Target, KLLA0F16731p from Kluyveromyces (possibly one domain of the protein): MTTSTADKMLKTLFVSLLDKNDRPLLVHAMDTESSQLEIKYNVLSNLALDYFGETTKGNMDAPPFYLFEMHEIVVYGEYLGQKGLKIVIGFNMREDDAIVPFFQKVKLYYLKSVINPFNDDWINQIRHKLDTLQLD

Starting design, a 79-residue minibinder: HHHHLTHEEMIEALKELRKELRELAESQRKRMKEMRRRAGPEEQEEVDEAERKAEKIAERIREIIDALERMIRELEAEQ

Backbone model:
């Protein structure tokens, strides 16, 4: 029995938005106390783009797609719309069903922020929403 | 301005990331070898396609590691 890890809960580690040109619009680390993680999450977000290209070819699963796992970080991705915008979220464990609400919330934050024509600071609004995000 | 890494902390973070990427590449290579070993004759086309995909990703990982090594060397030379 793995009781030392038996209480492990699904947590988001980072959330990334990438545009159709594969440029990061946002790479947000959920743990704000460790700036060392920002470098890692930027690398993982860019690496996810290569896995997207290979995973969506012939993949029969519904999105969000499992992409890869690196050192206790499990990375999933989903396309937003037909213009190539992508959401990438890293989690502390693999949970193909339980991660869906996280993607739904991030999609909602994005949509609410970009449809407001007076919101010139929409990326910072999304970042702020993510800072207060509590998912269980 | 939440955190500002010292020179030494940045070097250590880059080295740790390099280690994790090396482990990812090695794990992917081992999975591909096992897949090839266990595949029957009817699965060879699927294994060939998976191998091509894995090679593209491995190449990308190598490029990232090379960039990290350059950054590490530059930071160390500044000391």

The target site has a helical stretch that includes Gln36, Ile39, Lys40, Val43, Leu47, Asp50 and Tyr51, a strand carrying Phe68 and Met70, and nearby loop residues such as His71. The binder meets it with two helices. The first runs past Gln36, Ile39 and Lys40 toward Met70 and Tyr51, while the second lies against Val43, Leu47, Asp50 and Tyr51. All structures here are computed, and so is every verdict on whether a swap strengthens, weakens or maintains binding.

## Mutant 1: positions 44 and 53

The swaps are p.Gln44Glu and p.Lys53Gln, both in the binder's second helix. Gln44 has no regular partner on the target, while Lys53 leans on target Glu54 and hydrogen-bonds to its backbone.

By the score, the mutant is level with the starting design, which remains the running best. Glu44 makes no lasting contact, and Gln53 still touches Glu54 without the hydrogen bond. That bond appears to contribute little.

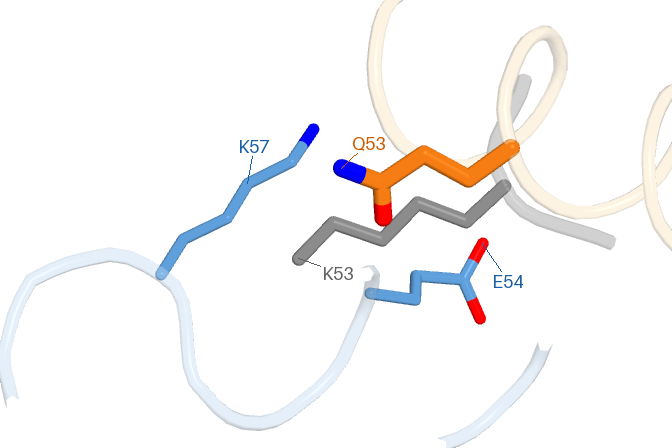
The p.Lys53Gln swap beside target Glu54 and Lys57, with the old side chain in gray, the new one in orange and target residues in blue. Throughout, dashed lines are the polar contacts of just the one model drawn; the text counts only contacts that most of the models share.

## Mutant 2: positions 20 and 57

Here p.Glu20Tyr accompanies p.Ile57Val. Glu20, in the first helix, forms a salt bridge with target Lys40 and rests against Met70 and His71. Ile57, in the second, touches target Tyr51.

The pair is far inferior by the score and is dropped. No reliable binding pose emerges, so there are no new contacts to read. A bulky ring may fit poorly between Lys40 and Met70, although the smaller valine could share the blame.

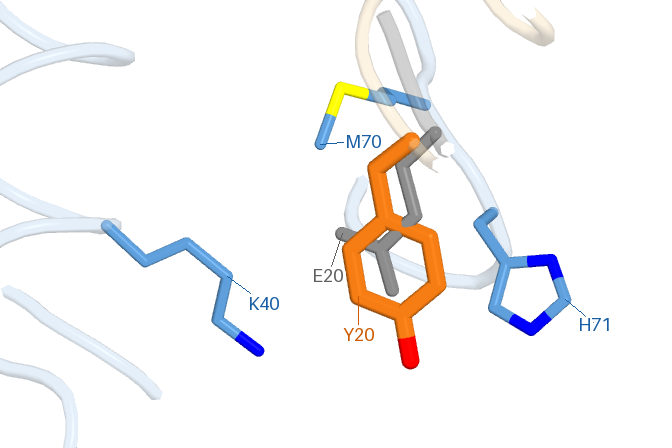
The p.Glu20Tyr swap with target Lys40, Met70 and His71.

## Mutant 3: positions 24 and 57

This mutant combines p.Leu24His with p.Ile57Val. Leu24 sits in the first helix against target Met70, and Ile57 meets target Tyr51.

The score rates it inferior, leaving the running best unchanged. His24 keeps Met70 and hydrogen-bonds to Tyr51, and Val57 still reaches Tyr51, but binder Glu20 loses Met70. A polar ring may suit this greasy patch less well than leucine, even with an added hydrogen bond. Since Val57 allows a pose here, Tyr20 becomes the likelier cause of trouble in mutant 2.

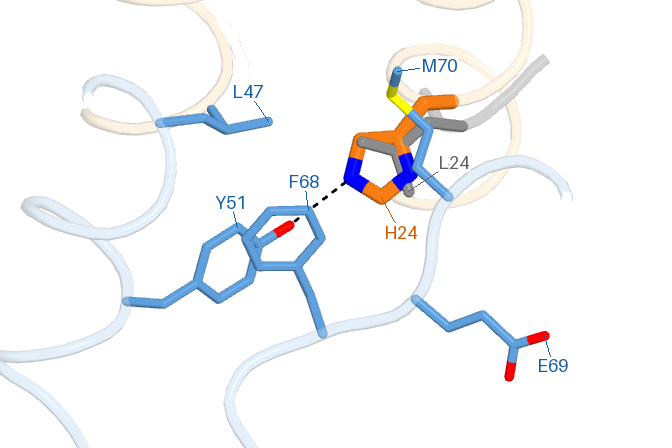
The p.Leu24His swap among target Leu47, Tyr51, Phe68, Glu69 and Met70.

## Mutant 4: positions 21 and 64

The swaps p.Leu21Tyr and p.Ile64Trp place an aromatic ring on each helix. Leu21 contacts target Val43 and Met70, and Ile64 contacts target Val43 and Leu47.

This design is far inferior by the score and is set aside. Its placement on the target is uncertain. Both original side chains converge on Val43, so the larger rings probably overcrowd the center of the interface, though either alone might be responsible.

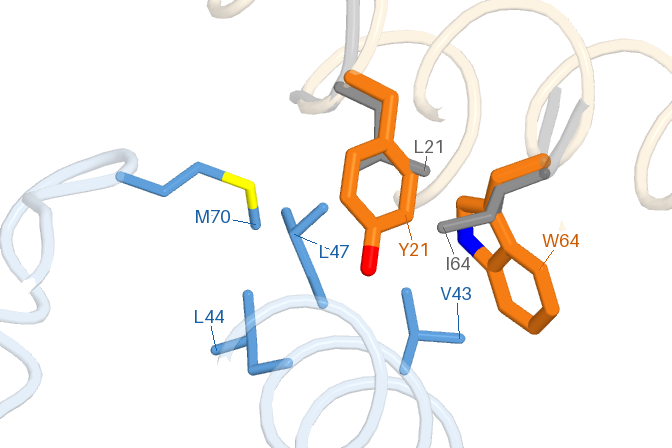
The p.Ile64Trp and p.Leu21Tyr swaps, overlaid on the earlier design's pose, with target Val43, Leu44, Leu47 and Met70.

## Mutant 5: positions 20 and 56

Next come p.Glu20Gln and p.Lys56Arg. Glu20 pairs with target Lys40 and touches Met70 and His71. Lys56, in the second helix, lies near another positive charge, target Lys57.

Superior by the score, the mutant becomes the running best. Gln20 replaces the salt bridge with a hydrogen bond to Lys40 and keeps its other neighbors. Arg56 has no steady contact, so the close approach of like charges disappears. The gain could come from that relief, or from a neutral amide being easier to bury beside Met70.

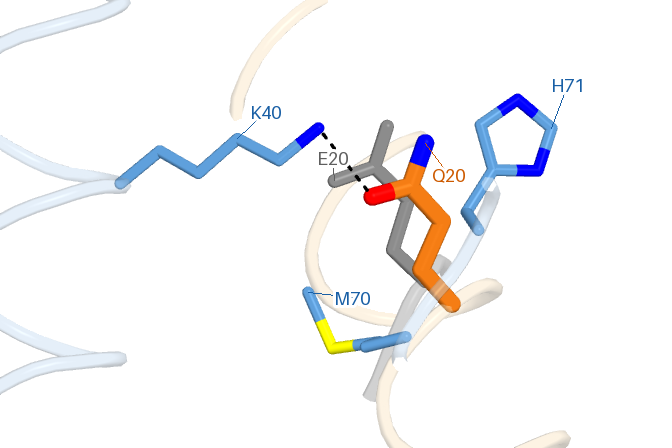
The p.Glu20Gln swap with target Lys40, Met70 and His71.

## Mutant 6: positions 28 and 38

Both p.Gln28Asn and p.Arg38Lys fall in the first helix. Gln28 hydrogen-bonds to target Tyr51, whereas Arg38 has no regular contact.

The result is inferior by the score, and neither swap is kept. Asn28 still bonds to Tyr51 and Lys38 stays clear of the target, so the contacts do not explain the decline.

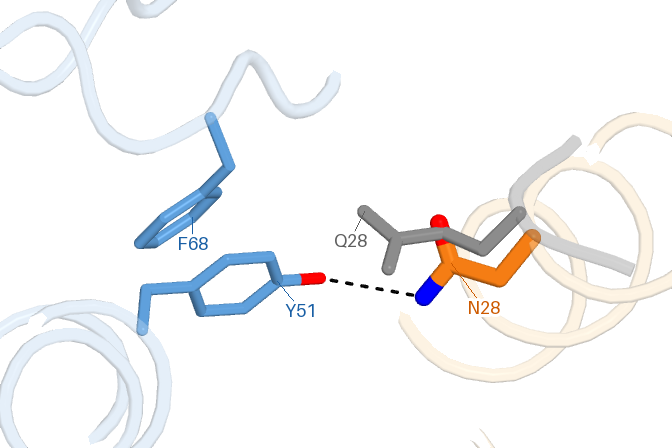
The p.Gln28Asn swap near target Tyr51 and Phe68.

## Mutant 7: positions 13 and 59

This mutant carries p.Ala13Phe and p.Glu59Arg. Ala13, early in the first helix, touches target Gln36. Glu59, in the second helix, has no steady partner.

The score finds it superior, and both swaps join the running best. Phe13 covers Ile39 as well as Gln36, while Arg59 remains out of contact. The ring plausibly buries surface that alanine leaves exposed, although the charge reversal at 59 may also contribute.

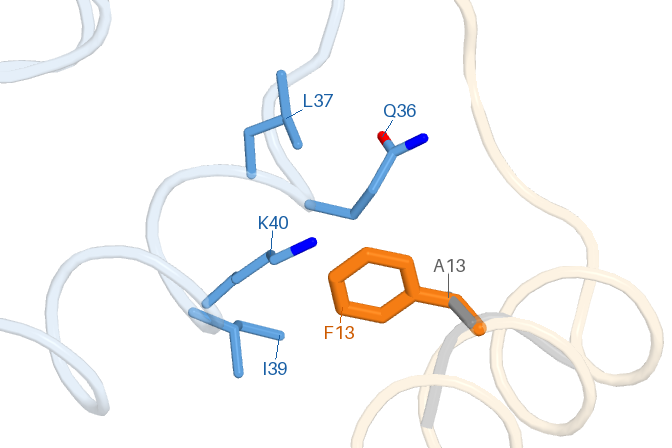
The p.Ala13Phe swap with target Gln36, Leu37, Ile39 and Lys40.

## Mutant 8: positions 14 and 60

The swaps are p.Leu14Phe and p.Arg60Pro. Leu14 touches target Ile39 in the starting design but has no steady contact in the running best. Arg60 lies along target Leu47 and forms a salt bridge with Asp50.

By the score this pair is far inferior, and it is discarded. Phe14 finds no partner, and Pro60 merely rests on Asp50. In the first helix, Met10, Leu17 and Leu21 lose target Ile39, Lys40 and Val43, respectively. Proline removes the charge and lacks the backbone NH that a helix needs, so it may distort the fold, though Phe14 could also shift the helices.

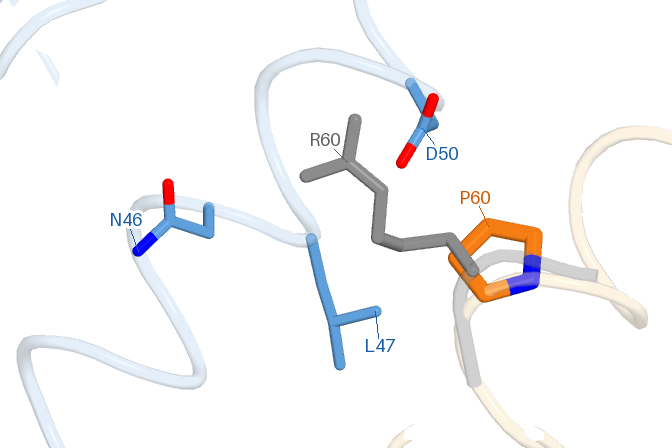
The p.Arg60Pro swap with target Asn46, Leu47 and Asp50.

## Mutant 9: positions 1 and 38

Here p.His1Asn is paired with p.Arg38Lys. His1, at the binder's amino terminus, only grazes target Glu33, and Arg38 is off the interface.

The score is essentially unchanged, so the running best stands. Asn1 brushes Glu33 just as lightly, and Lys38 has no regular partner. The apparent tolerance of Lys38 points to Asn28 as the more likely liability in mutant 6.

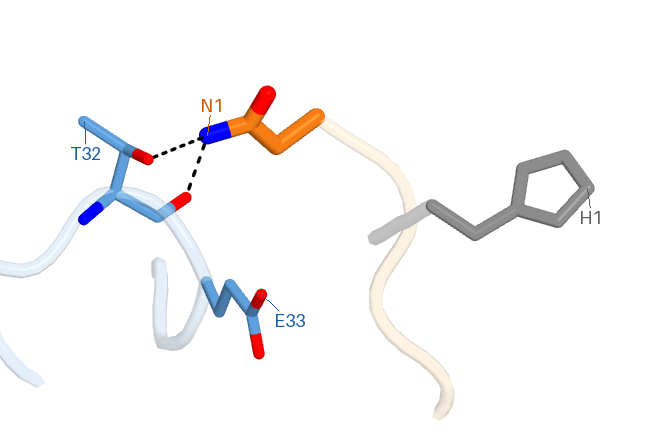
The p.His1Asn swap near target Thr32 and Glu33, with the old binder overlaid on the new pose.

## Mutant 10: positions 5 and 24

This mutant has p.Leu5Ile and p.Leu24Gly. Leu5, in the opening loop, touches target Gln36. Leu24 now nestles against both Phe68 and Met70 on the target strand.

It proves far inferior by the score and goes no further. The binder has no dependable pose. Glycine removes the hydrophobic side chain and tends to destabilize helices, making it a stronger suspect than the conservative swap at 5.

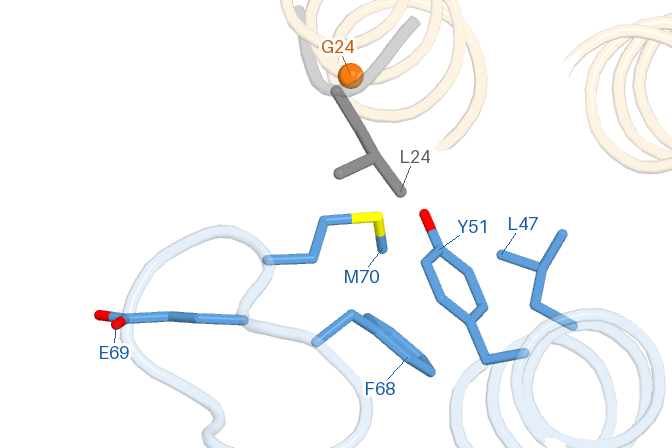
The p.Leu24Gly swap among target Leu47, Tyr51, Phe68, Glu69 and Met70.

## Mutant 11: positions 28 and 49

The swaps are p.Gln28Asp and p.Glu49Ala. Gln28 hydrogen-bonds to target Tyr51, and Glu49, in the second helix, has no lasting contact.

This mutant is superior by the score and takes over as the running best. Asp28 keeps the hydrogen bond and also sits snugly against Tyr51, while Ala49 stays off the interface. A carboxylate can accept a stronger hydrogen bond from a tyrosine hydroxyl than an amide can, which might explain why similarly sized asparagine does not help. Ala49 may also steady its helix.

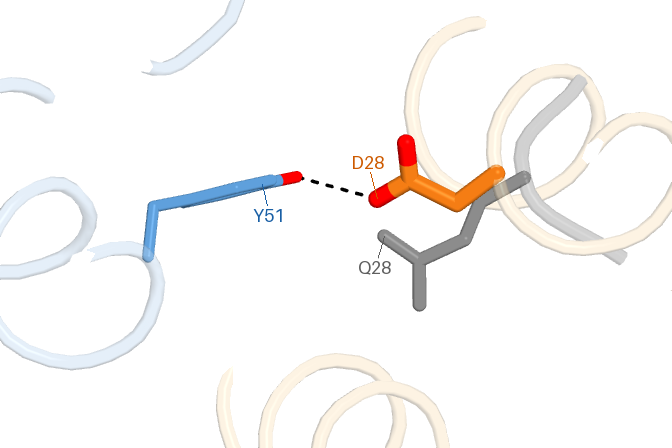
The p.Gln28Asp swap beside target Tyr51.

## Mutant 12: positions 13 and 28

Now p.Phe13Met comes with p.Asp28Leu. Phe13 covers target Gln36 and Ile39, and Asp28 both touches and bonds to target Tyr51.

The score places the mutant far below the running best, so this inferior pair is dropped. Met13 retains both neighbors, but Leu28 makes no steady contact and binder Leu24 loses Phe68. Leucine cannot hydrogen-bond to the tyrosine, which probably loosens this end of the helix.

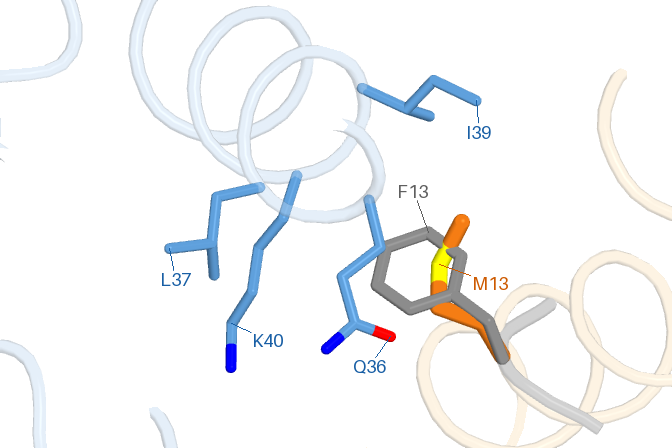
The p.Phe13Met swap with target Gln36, Leu37, Ile39 and Lys40.

## Mutant 13: positions 56 and 60

The swaps p.Arg56Met and p.Arg60Ile replace two charges in the second helix. Arg56 now skims target Asp50, while Arg60 lies against Leu47 and Asp50 and forms the salt bridge.

Far inferior by the score, this design is not retained. No trustworthy pose is found. Hydrophobic side chains would leave Asp50 without its charged partner, a plausible cause that also fits mutant 8.

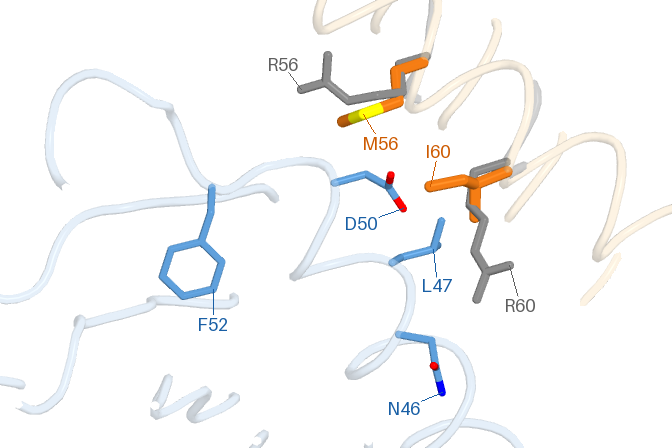
The p.Arg60Ile and p.Arg56Met swaps, overlaid on the earlier design's pose, with target Asn46, Leu47, Asp50 and Phe52.

## Mutant 14: positions 13 and 28

This time p.Phe13His accompanies p.Asp28Leu. Phe13 rests on target Gln36 and Ile39, and Asp28 engages target Tyr51.

The outcome is far inferior by the score, and the running best holds. His13 touches Gln36 and bonds to its backbone but gives up Ile39, which binder Leu14 picks up. Binder Arg60 gains a hydrogen bond to Asn46. As in mutant 12, Leu28 has no partner and Leu24 loses Phe68. The repeated pattern implicates Leu28, and the new hydrogen bonds evidently do not compensate.

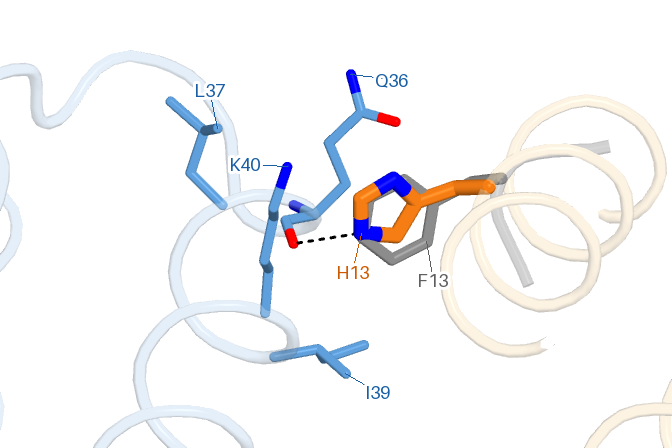
The p.Phe13His swap with target Gln36, Leu37, Ile39 and Lys40.

## Mutant 15: positions 20 and 24

Here p.Gln20Glu restores the starting residue, alongside p.Leu24Ile. Gln20 bonds to target Lys40 and touches Met70 and His71, while Leu24 meets target Phe68 and Met70.

By the score the mutant is far inferior, and both swaps are abandoned. Glu20 regains the salt bridge but loses His71, and Ile24 keeps both neighbors. Elsewhere, binder Leu17 gains Met70, Leu21 loses it, and Ile64 loses Leu47. Isoleucine branches closer to the backbone and may nudge the central side chains out of place, but its effect cannot be separated from that of Glu20.

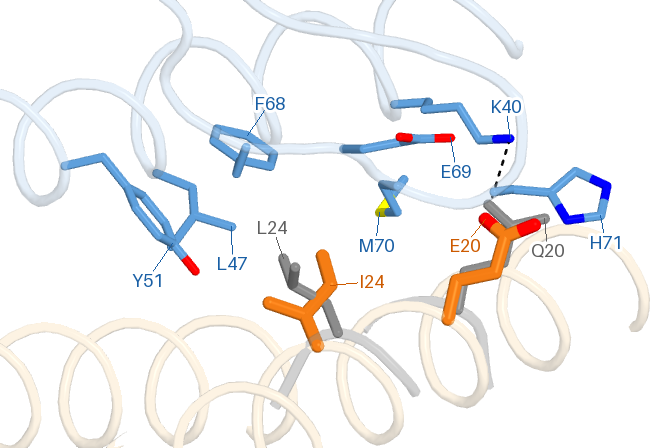
The p.Leu24Ile and p.Gln20Glu swaps with target Lys40, Leu47, Tyr51, Phe68, Glu69, Met70 and His71.

## Mutant 16: positions 13 and 56

This mutant joins p.Phe13Met to p.Arg56Phe. Phe13 covers target Gln36 and Ile39, and Arg56 lightly brushes target Asp50.

The score judges it inferior, so it is not carried forward. Met13 keeps both contacts, Phe56 settles against Asp50, and binder Leu17 gains Val43. Flexible methionine may cover the surface less well than a ring, or phenylalanine may be a poor neighbor for a carboxylate. The milder decline than in mutant 12 again suggests that Leu28 is costly there.

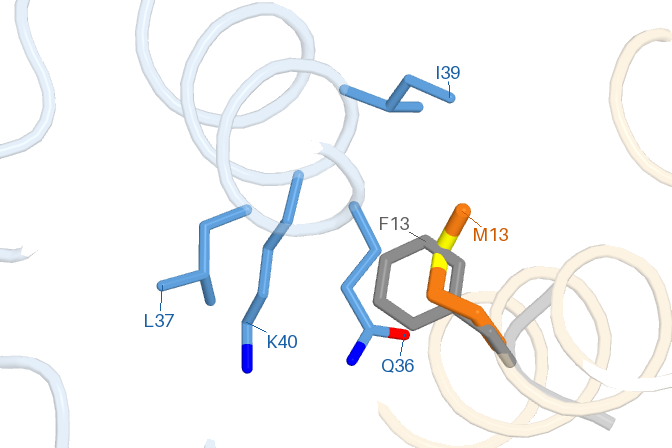
The p.Phe13Met swap shown against target Gln36, Leu37, Ile39 and Lys40.

## Mutant 17: positions 13 and 17

The swaps p.Phe13Leu and p.Leu17Ala lie one helical turn apart. Phe13 contacts target Gln36 and Ile39, and Leu17 lies along target Lys40.

The pair is far inferior by the score and is left behind. It yields no convincing pose. Shrinking adjacent side chains together probably leaves too little surface against the target helix.

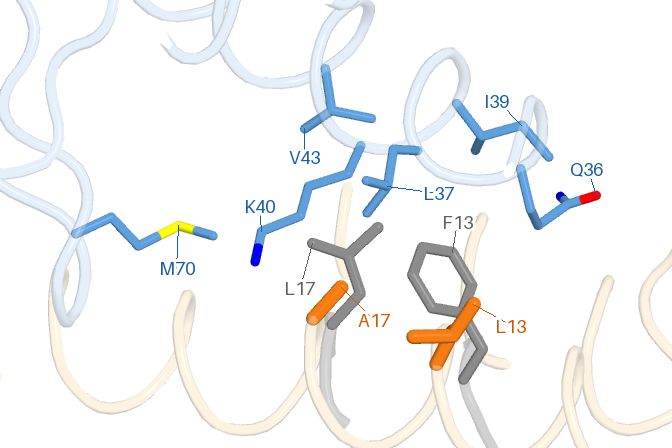
The p.Phe13Leu and p.Leu17Ala swaps with target Gln36, Leu37, Ile39, Lys40, Val43 and Met70.

## The final design

The overall best is mutant 11: HHHHLTHEEMIEFLKELRKQLRELAESDRKRMKEMRRRAGPEEQEEVDAAERKAERIARRIREIIDALERMIRELEAEQ

It carries p.Ala13Phe, p.Glu20Gln, p.Gln28Asp, p.Glu49Ala, p.Lys56Arg and p.Glu59Arg. It is far superior to the starting design by the score, and its interface is predicted with confidence.

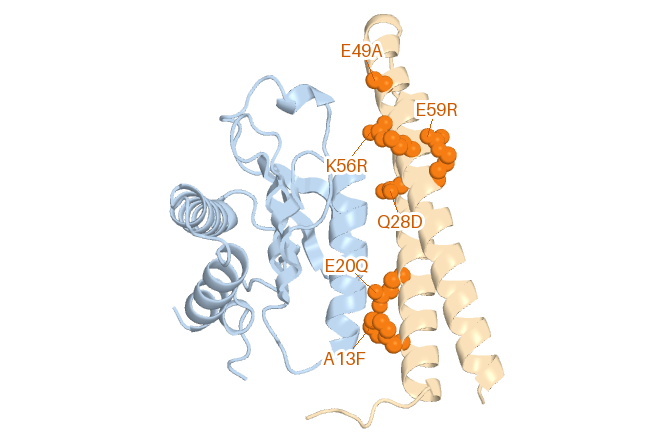
The final complex, with the target in pale blue, the binder in pale orange and the side chains that differ from the start as orange spheres.

The predictions favor a hydrophobic center of moderately sized side chains. Binder Leu21, Ile61 and Ile64 cover target Val43 and Leu47, Leu24 meets Phe68 and Met70, Leu17 lines Lys40, and Ile57 rests on Asp50 and Tyr51. At one end, Leu5 and Met10 flank an aromatic Phe13 over target Gln36 and Ile39.

Around that center, they favor well-matched polar partners: neutral Gln20 for target Lys40, acidic Asp28 for Tyr51, and basic Arg60 for Asp50. Binder positions 1, 38, 44 and 53 appear tolerant of the swaps tried.

They disfavor large rings at 20, 21 or 64, histidine, glycine or isoleucine at 24, leucine at 28, loss of the arginine at 60, and trimming 13 and 17 together. Because every swap is tested in a pair, these single-position preferences remain inferences.